Scientist: What is the target?

Colleague: It is a DUF5007 domain-containing protein from Porphyromonadaceae, possibly just one domain of it. The site is a short helical stretch with neighbouring loops. The structures and binding effects we discuss are plausible, but all are computed rather than measured.

Scientist: The binder is an antibody Fv, and each chain is numbered sequentially.

Target: MKQFIIIIGICVVGLYGCHDMKIGYLKTDKAEYSPASMEVRRELNPYREPDRTILKTGADWASAEIGGVLGTNPIMYSLEGVRATDGGDAELFKEQVRVIGGGRVYFPSKDIKAPNGTYVLTIRVSNDSYTAVLKDVFTVVIKEK

Starting antibody: VH: EVQLVESGGGLVQPGGSLRLSCAASEFTISSYAMSWVRQAPGKGLEWVSVIYAGDHTYYADSVKGRFTISRDSSKNTLYLQMNSLRAEDTAVYYCARLNDDFVLEYWGQGTLVTVSS VL: DIQMTQPPSPLFASVGDRVTITCRASQSISSYLAWYQQKPGKAPKLLIYKASTLQSGVPSRFSGSGSETEFTLTISSLQPDDFATYYCQQYLEMPLTFGQGTKVEIK

In silico complex, binder last:
Amino acid sequence: MKQFIIIIGICVVGLYGCHDMKIGYLKTDKAEYSPASMEVRRELNPYREPDRTILKTGADWASAEIGGVLGTNPIMYSLEGVRATDGGDAELFKEQVRVIGGGRVYFPSKDIKAPNGTYVLTIRVSNDSYTAVLKDVFTVVIKEK
Amino acid sequence: EVQLVESGGGLVQPGGSLRLSCAASEFTISSYAMSWVRQAPGKGLEWVSVIYAGDHTYYADSVKGRFTISRDSSKNTLYLQMNSLRAEDTAVYYCARLNDDFVLEYWGQGTLVTVSS
Amino acid sequence: DIQMTQPPSPLFASVGDRVTITCRASQSISSYLAWYQQKPGKAPKLLIYKASTLQSGVPSRFSGSGSETEFTLTISSLQPDDFATYYCQQYLEMPLTFGQGTKVEIK
Repeated sequence: MKQFIIIIGICVVGLYGCHDMKIGYLKTDKAEYSPASMEVRRELNPYREPDRTILKTGADWASAEIGGVLGTNPIMYSLEGVRATDGGDAELFKEQVRVIGGGRVYFPSKDIKAPNGTYVLTIRVSNDSYTAVLKDVFTVVIKEK
Repeated sequence: EVQLVESGGGLVQPGGSLRLSCAASEFTISSYAMSWVRQAPGKGLEWVSVIYAGDHTYYADSVKGRFTISRDSSKNTLYLQMNSLRAEDTAVYYCARLNDDFVLEYWGQGTLVTVSS
Repeated sequence: DIQMTQPPSPLFASVGDRVTITCRASQSISSYLAWYQQKPGKAPKLLIYKASTLQSGVPSRFSGSGSETEFTLTISSLQPDDFATYYCQQYLEMPLTFGQGTKVEIK
């Protein structure tokens, strides 16, 4: 029992010491989407991209991956917040938006519950030792057509 | 050969409901966009509705809110549910398959819907 | 909405005639125009799409031309089988709209 307590004590001190040492890096000073916005349109045009692809496949609206993020892998991307303007509803928007792999922003092409409006996204970027918050880095505009 | 066979037409009272079916053969109905087009007796062609992949659906203003396009892949069949029918809905109803350019490539022979008191 | 206009109708012609049917769009539709043939009691049949592309199995005497707002279907030498009604249709945007049709009748 005493020997087991000592081993546990040493491991906790050792883990705490290692935990304080920041390994790697994360640089986001040049982080941006290109393009920095996308339209989400309720009525699709069969002869306009990406609408045609959506109508052929049933795909979601999707952004490009975020660029200008440099750091030690793995790098994780998540939604930090949404600011809604022009009649938007940030809470309804958050229920449907997804941010996954490489910081791609996805939004459903059908059954859009969020009202028409402008939605400005803040993206969280993190790896094992570092976190950055990219305020107002991408915009989604929901509109009729 | 590609075949589309419409059924379910008939005589119905104003305000009534009717469901049209379009049985597809020689192709999988869920792999193509599908449309309904109608033609009143002695009149021209009028687009009614279309269904794309992911069940994206669109309707002519004259039927919006009253008609519903759908399909059942297990039966390889397209449907048009018609509610709140009016005299001006009297027509032959055709189903059609769209090609890769979204043009009405193959047509069925139609089914007659008569809305009359 | 994009209006499609097909004047005049009916069009009288004899076997062997060169027949020209016109179609005008109320706004530019680029080349997103299709032509259909319909005989009495039959379903429409696709003849031409993209303004000038002949559908498989359609006789080469049929041709289409035009772009933007003005379009023409031409039958180089009218055959007995060609007495029918011809519809143009734009498919650039919804609602999909047809012309009123041009009936080709025997002179």

The first variant is heavy G54L. That CDR-H2 glycine only grazes target G58 and K110. What happens?

Colleague: Predicted affinity is far lower, and the model finds no reliable pose. The loop may have no room for leucine, or may need a backbone shape that glycine adopts easily.

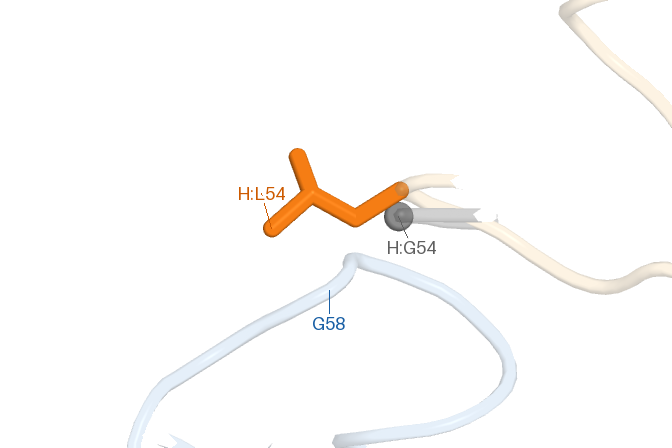
Heavy G54L near target G58, with the old side chain gray, the new one orange and target residues blue. Throughout, dashed lines are the polar contacts of just the one model drawn; the text goes by what most predictions agree on, which may be fewer bonds.

Scientist: What about heavy Y52R? The tyrosine rests against target L55.

Colleague: It is much less likely to bind, by the model, and has no convincing placement. A flexible, charged arginine is probably a poor substitute for a ring covering leucine.

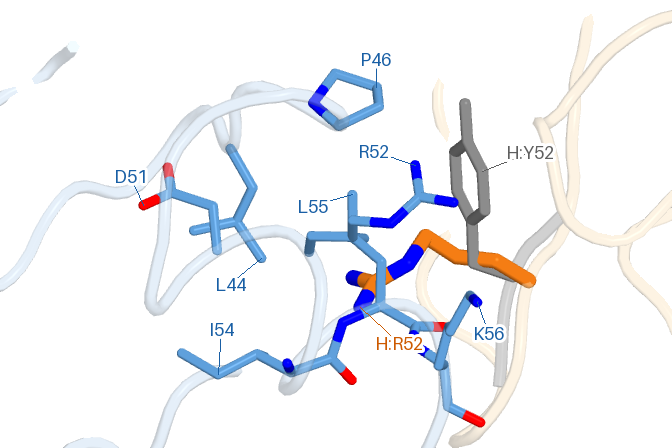
Heavy Y52R laid onto the earlier pose, with target residues including P46, R52 and L55.

Scientist: In CDR-H3, heavy D101 has a backbone hydrogen bond to target Y47. How does D101I fare?

Colleague: The modelled interface deteriorates sharply, leaving the pose uncertain. A backbone bond doesn't explain that by itself. Perhaps branched isoleucine distorts the loop, or the negative charge matters near target R52.

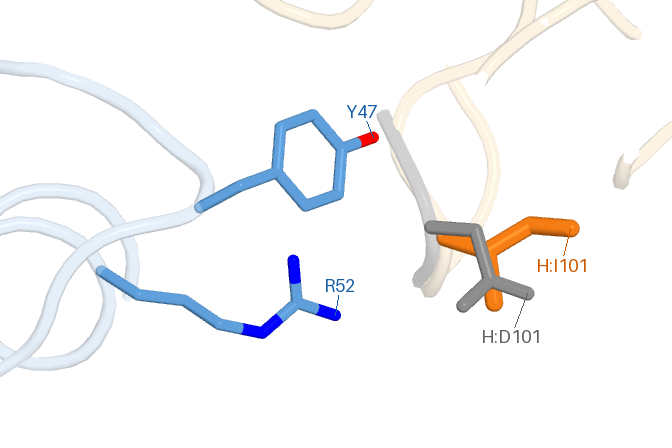
Heavy D101I laid onto the earlier pose, beside target Y47 and R52.

Scientist: Heavy H56 touches target L44, I54, L55, S109 and K110, and hydrogen-bonds to S109. What does H56Y do?

Colleague: It gives a far poorer predicted binder, with no dependable pose. Histidine sits among several residues, and a longer ring probably cannot match both its fit and its hydrogen bond.

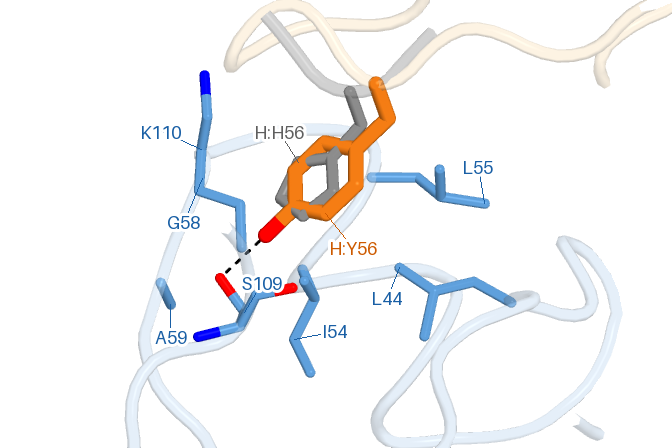
Heavy H56Y among target residues including L44, I54, L55, S109 and K110.

Scientist: And heavy A53W, where the alanine lies against target K56?

Colleague: Predicted affinity is higher, making this the best design so far. Tryptophan still contacts K56, and its broad ring plausibly covers more of the lysine's hydrocarbon stem. Heavy F102 gains contact with target R52, and the backbone hydrogen bond to target Y47 now comes from light Y91 instead of heavy D101.

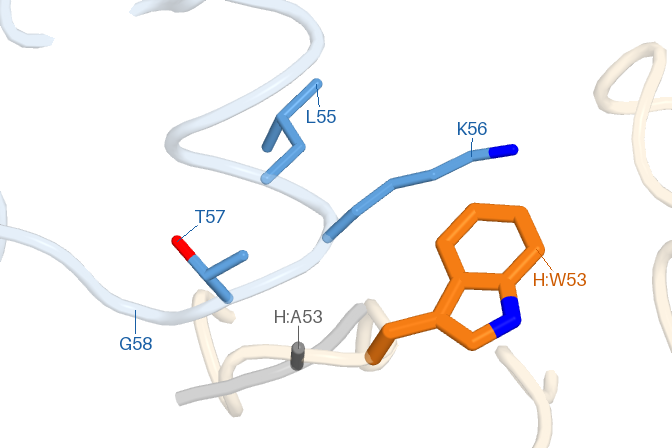
Heavy A53W beside target L55, K56, T57 and G58.

Scientist: With that tryptophan kept, heavy F102 sits against target P46, R52, L55 and K56. What about F102M?

Colleague: The variant is much less likely to bind, by the model, and cannot be placed reliably. In this setting, methionine apparently fails to replace the ring's packing between loop and helix.

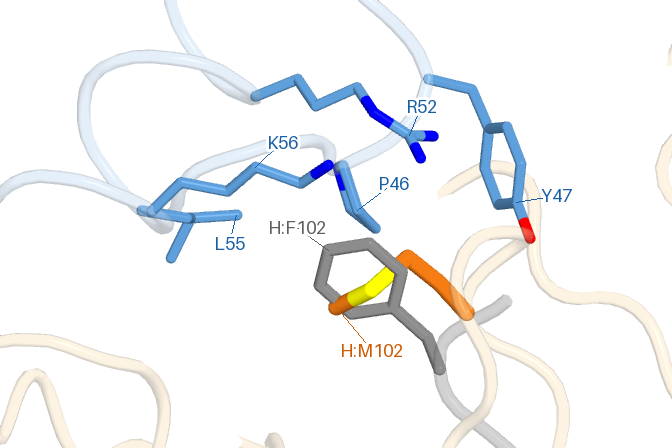
Heavy F102M with target P46, Y47, R52, L55 and K56.

Scientist: Suppose heavy W53G comes with light Y32F. The tryptophan lies on target K56, and the tyrosine on target Y47.

Colleague: That is a poorer predicted binder. Light F32 still meets Y47, while heavy G53 makes a backbone hydrogen bond with target L55 but leaves K56. Heavy D101 gains a bond to Y47 and a salt bridge with target R52. However, heavy G54 loses its bond to L55, heavy H56 its contact with target I54, and heavy Y58 its bond to target R42. Losing the large ring may loosen CDR-H2, though the two mutations cannot be separated.

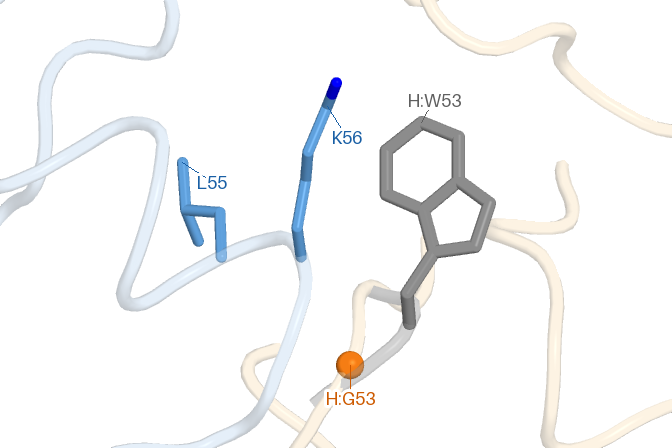
Heavy W53G beside target L55 and K56.

Scientist: How about heavy D100T with heavy F102W? The aspartate has a backbone hydrogen bond to target R52, and the phenylalanine touches target P46, R52, L55 and K56.

Colleague: Predicted affinity is far lower, and no trustworthy pose emerges. Tryptophan could crowd the site, or threonine could disturb the loop. This pair cannot tell us which.

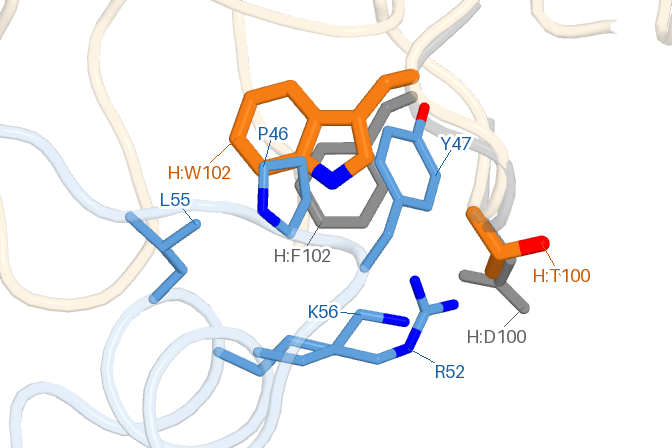
Heavy D100T and F102W laid onto the earlier pose, with target P46, Y47, R52, L55 and K56.

Scientist: In CDR-L3, light L92 leans on target Y47. What comes of L92R?

Colleague: The modelled interface improves, so this joins heavy A53W in the best design so far. Arginine touches the same tyrosine, so the contacts don't explain the gain. Its flat, charged tip can interact well with an aromatic ring, which is one possibility.

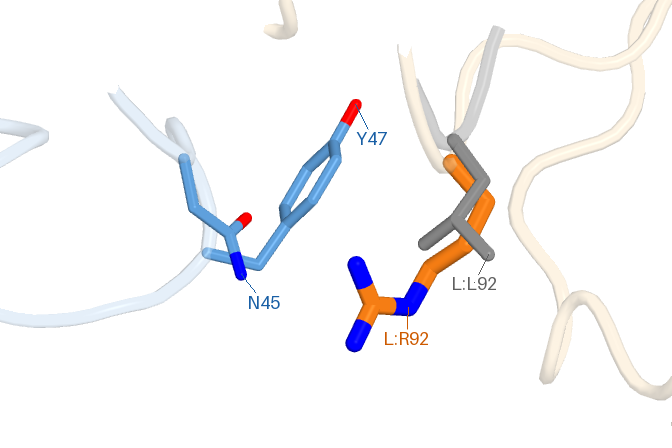
Light L92R near target N45 and Y47.

Scientist: By now the backbone of heavy G54 hydrogen-bonds to target L55 and K110. What does G54A do?

Colleague: The design becomes a far poorer predicted binder, without a credible pose. Since even a methyl group does what leucine did, I infer that this close backbone approach needs glycine.

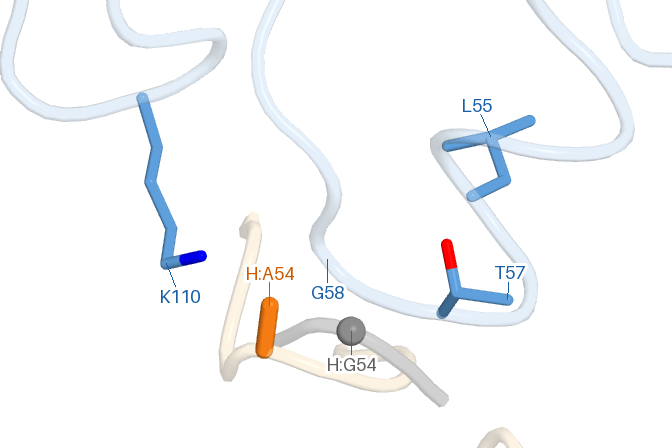
Heavy G54A laid onto the earlier pose, with target L55, T57, G58 and K110.

Scientist: Heavy W53 covers target K56 and has a backbone hydrogen bond with target L55. And W53K?

Colleague: Predicted affinity is much lower. Lysine keeps both contacts and reaches target T57, and heavy D101 again bonds to target Y47 and R52. But heavy G54, H56 and Y58 lose the same contacts as in the W53G pair. Placing a positive charge beside target K56 may explain why this drop is larger.

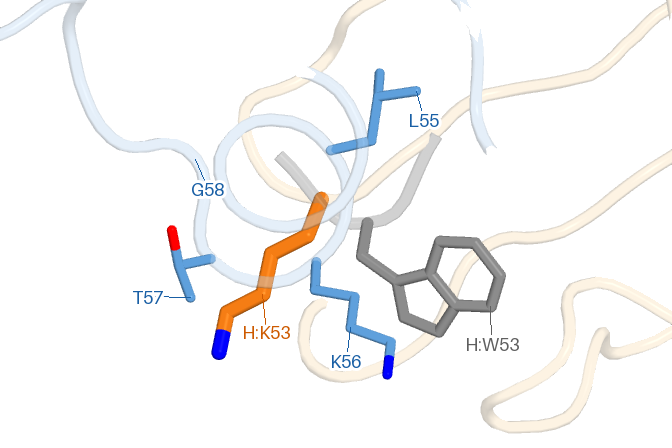
Heavy W53K beside target L55, K56, T57 and G58.

Scientist: What about heavy F102W alone, replacing the ring that meets target P46, R52, L55 and K56?

Colleague: By the model it is far less likely to bind, and its placement is uncertain. The larger ring may not fit. This mutation could account for the earlier pair's result, leaving the effect of heavy D100T unknown.

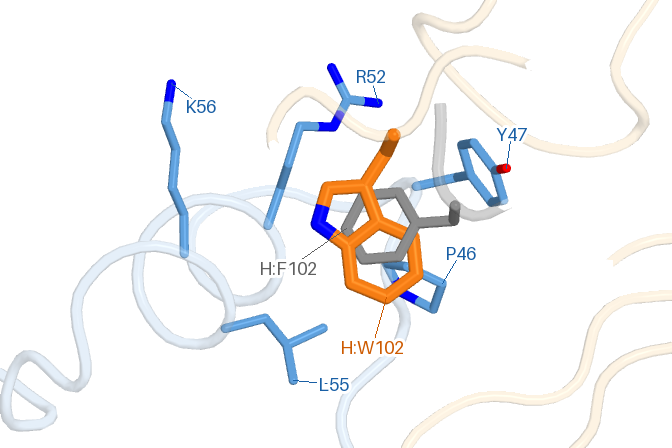
Heavy F102W with target P46, Y47, R52, L55 and K56.

Scientist: Take heavy W53T with heavy G54D. Both old residues make backbone bonds with target L55; the tryptophan also covers target K56, and the glycine bonds to target K110.

Colleague: The modelled interface deteriorates severely, with no reliable pose. That fits the other losses at both positions, although neither mutation can be singled out.

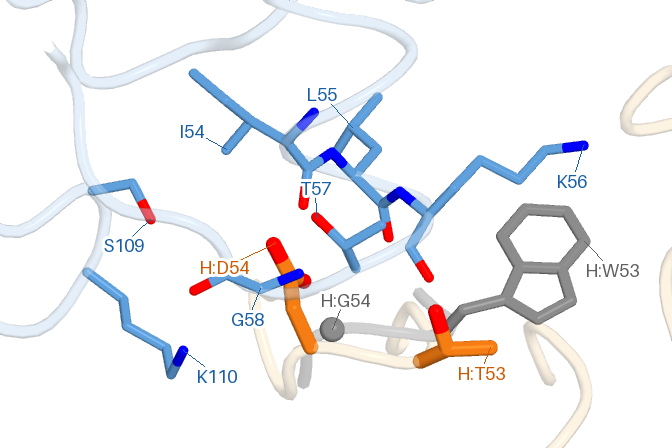
Heavy W53T and G54D laid onto the earlier pose, with target residues including L55, K56 and K110.

Scientist: And heavy Y52E with light Y32R? Those tyrosines rest on target L55 and Y47, respectively.

Colleague: This is a much poorer predicted binder, lacking a convincing pose. Both mutations swap an aromatic contact for a charge, and either could be responsible. With heavy Y52R, it suggests that target L55 prefers an uncharged partner.

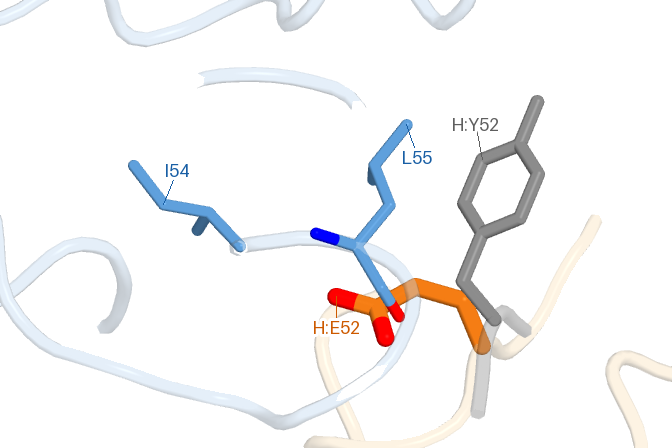
Heavy Y52E laid onto the earlier pose, beside target I54 and L55.

Scientist: What about heavy D55G with heavy F102M? The aspartate now only brushes target K110, while the phenylalanine contacts target P46, R52, L55 and K56.

Colleague: The pair is more likely to bind, by the model, and becomes the best design so far. Heavy G55 still skims K110, and heavy M102 lies on target P46 and Y47. Heavy Y52 gains P46, and heavy W53 packs against L55 in place of its backbone bond. Heavy D100 loses a backbone bond to K56.

Scientist: How does that square with F102M alone?

Colleague: A second glycine may let CDR-H2 settle over surface that phenylalanine used to cover. But D55G never appears alone, and light R92 was absent from the earlier variant, so we can only infer that methionine depends on its surroundings.

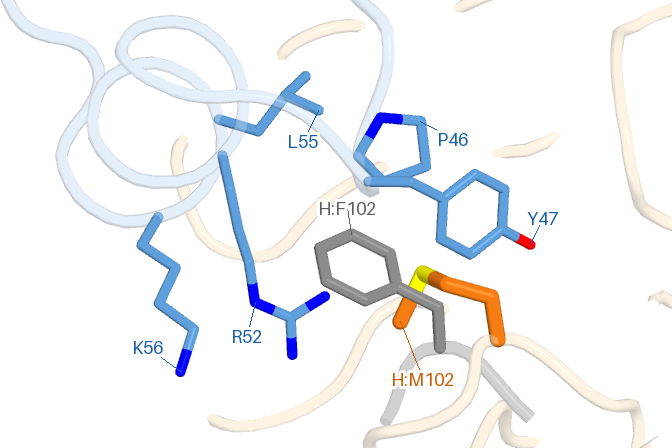
Heavy F102M with target P46, Y47, R52, L55 and K56.

Scientist: With both kept, heavy H56 touches target L44, I54, L55, G58, S109 and K110, and still hydrogen-bonds to S109. How does H56Y fare here?

Colleague: Again predicted affinity is far lower and the pose is unresolved. The neighbouring changes apparently do nothing to accommodate tyrosine.

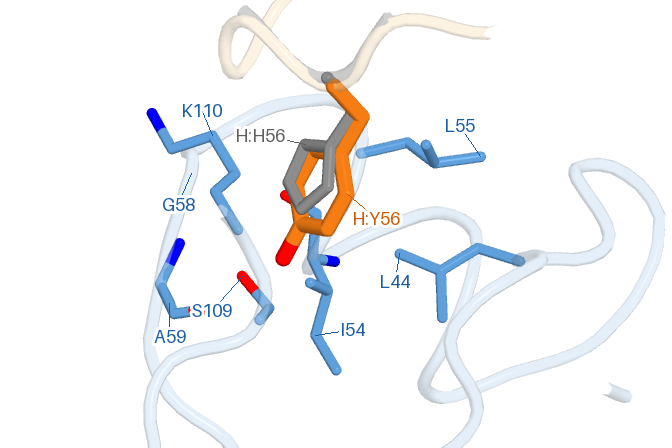
Heavy H56Y laid onto the earlier pose, with target residues including L44, I54, L55, S109 and K110.

Scientist: And heavy H56S, putting a small polar residue among those same neighbours?

Colleague: The modelled interface deteriorates greatly, with no dependable placement. Serine can hydrogen-bond but probably leaves the space unfilled. With both a larger and a smaller residue faring badly, histidine seems to offer the size and polarity this spot needs.

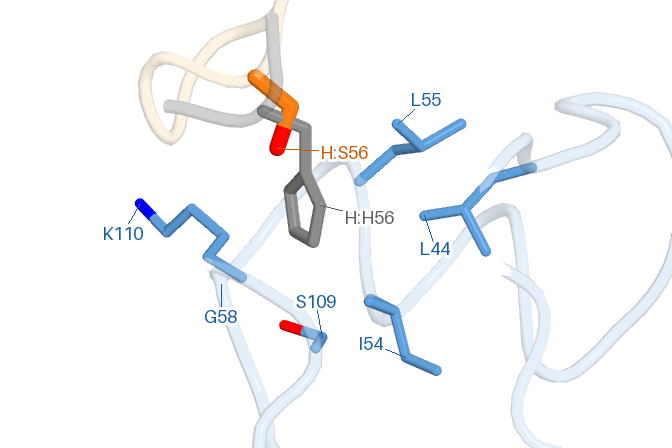
Heavy H56S among target L44, I54, L55, G58, S109 and K110.

Scientist: Which design is best overall?

Colleague: The one carrying heavy A53W, D55G and F102M with light L92R. It is a far better predicted binder than the start, and the model is confident in its interface.

Final antibody: VH: EVQLVESGGGLVQPGGSLRLSCAASEFTISSYAMSWVRQAPGKGLEWVSVIYWGGHTYYADSVKGRFTISRDSSKNTLYLQMNSLRAEDTAVYYCARLNDDMVLEYWGQGTLVTVSS VL: DIQMTQPPSPLFASVGDRVTITCRASQSISSYLAWYQQKPGKAPKLLIYKASTLQSGVPSRFSGSGSETEFTLTISSLQPDDFATYYCQQYREMPLTFGQGTKVEIK

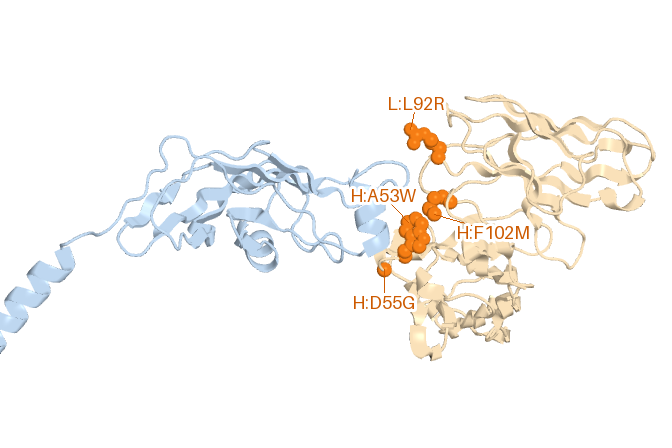
The final complex, with the target pale blue, the binder pale orange and side chains that differ from the start as orange spheres.

Scientist: So what does this target want from a binder?

Colleague: The predictions favor a close-fitting CDR-H2 against the helix. That means tyrosine at heavy 52 over target P46 and L55, and tryptophan at heavy 53 over target R52, L55 and K56. Glycine at heavy 54 allows backbone bonds to target L55 and K110, and histidine at heavy 56 packs closely while bonding to target S109. Heavy Y58 adds bonds to the backbone of target R42 and L44.

Around target P46 and Y47, they favor a medium-sized hydrophobic residue at heavy 102: phenylalanine, or methionine when accompanied by heavy G55. Light Y32 and Y91 engage Y47, and arginine is preferred to leucine at light 92, though it is not among the final design's main contacts. Heavy D100 bonds to target R52 through its backbone, and light M94 touches target E43.

The predictions argue against charges at heavy 52 or 53, any side chain at heavy 54, resizing heavy H56, isoleucine at heavy 101 and tryptophan at heavy 102.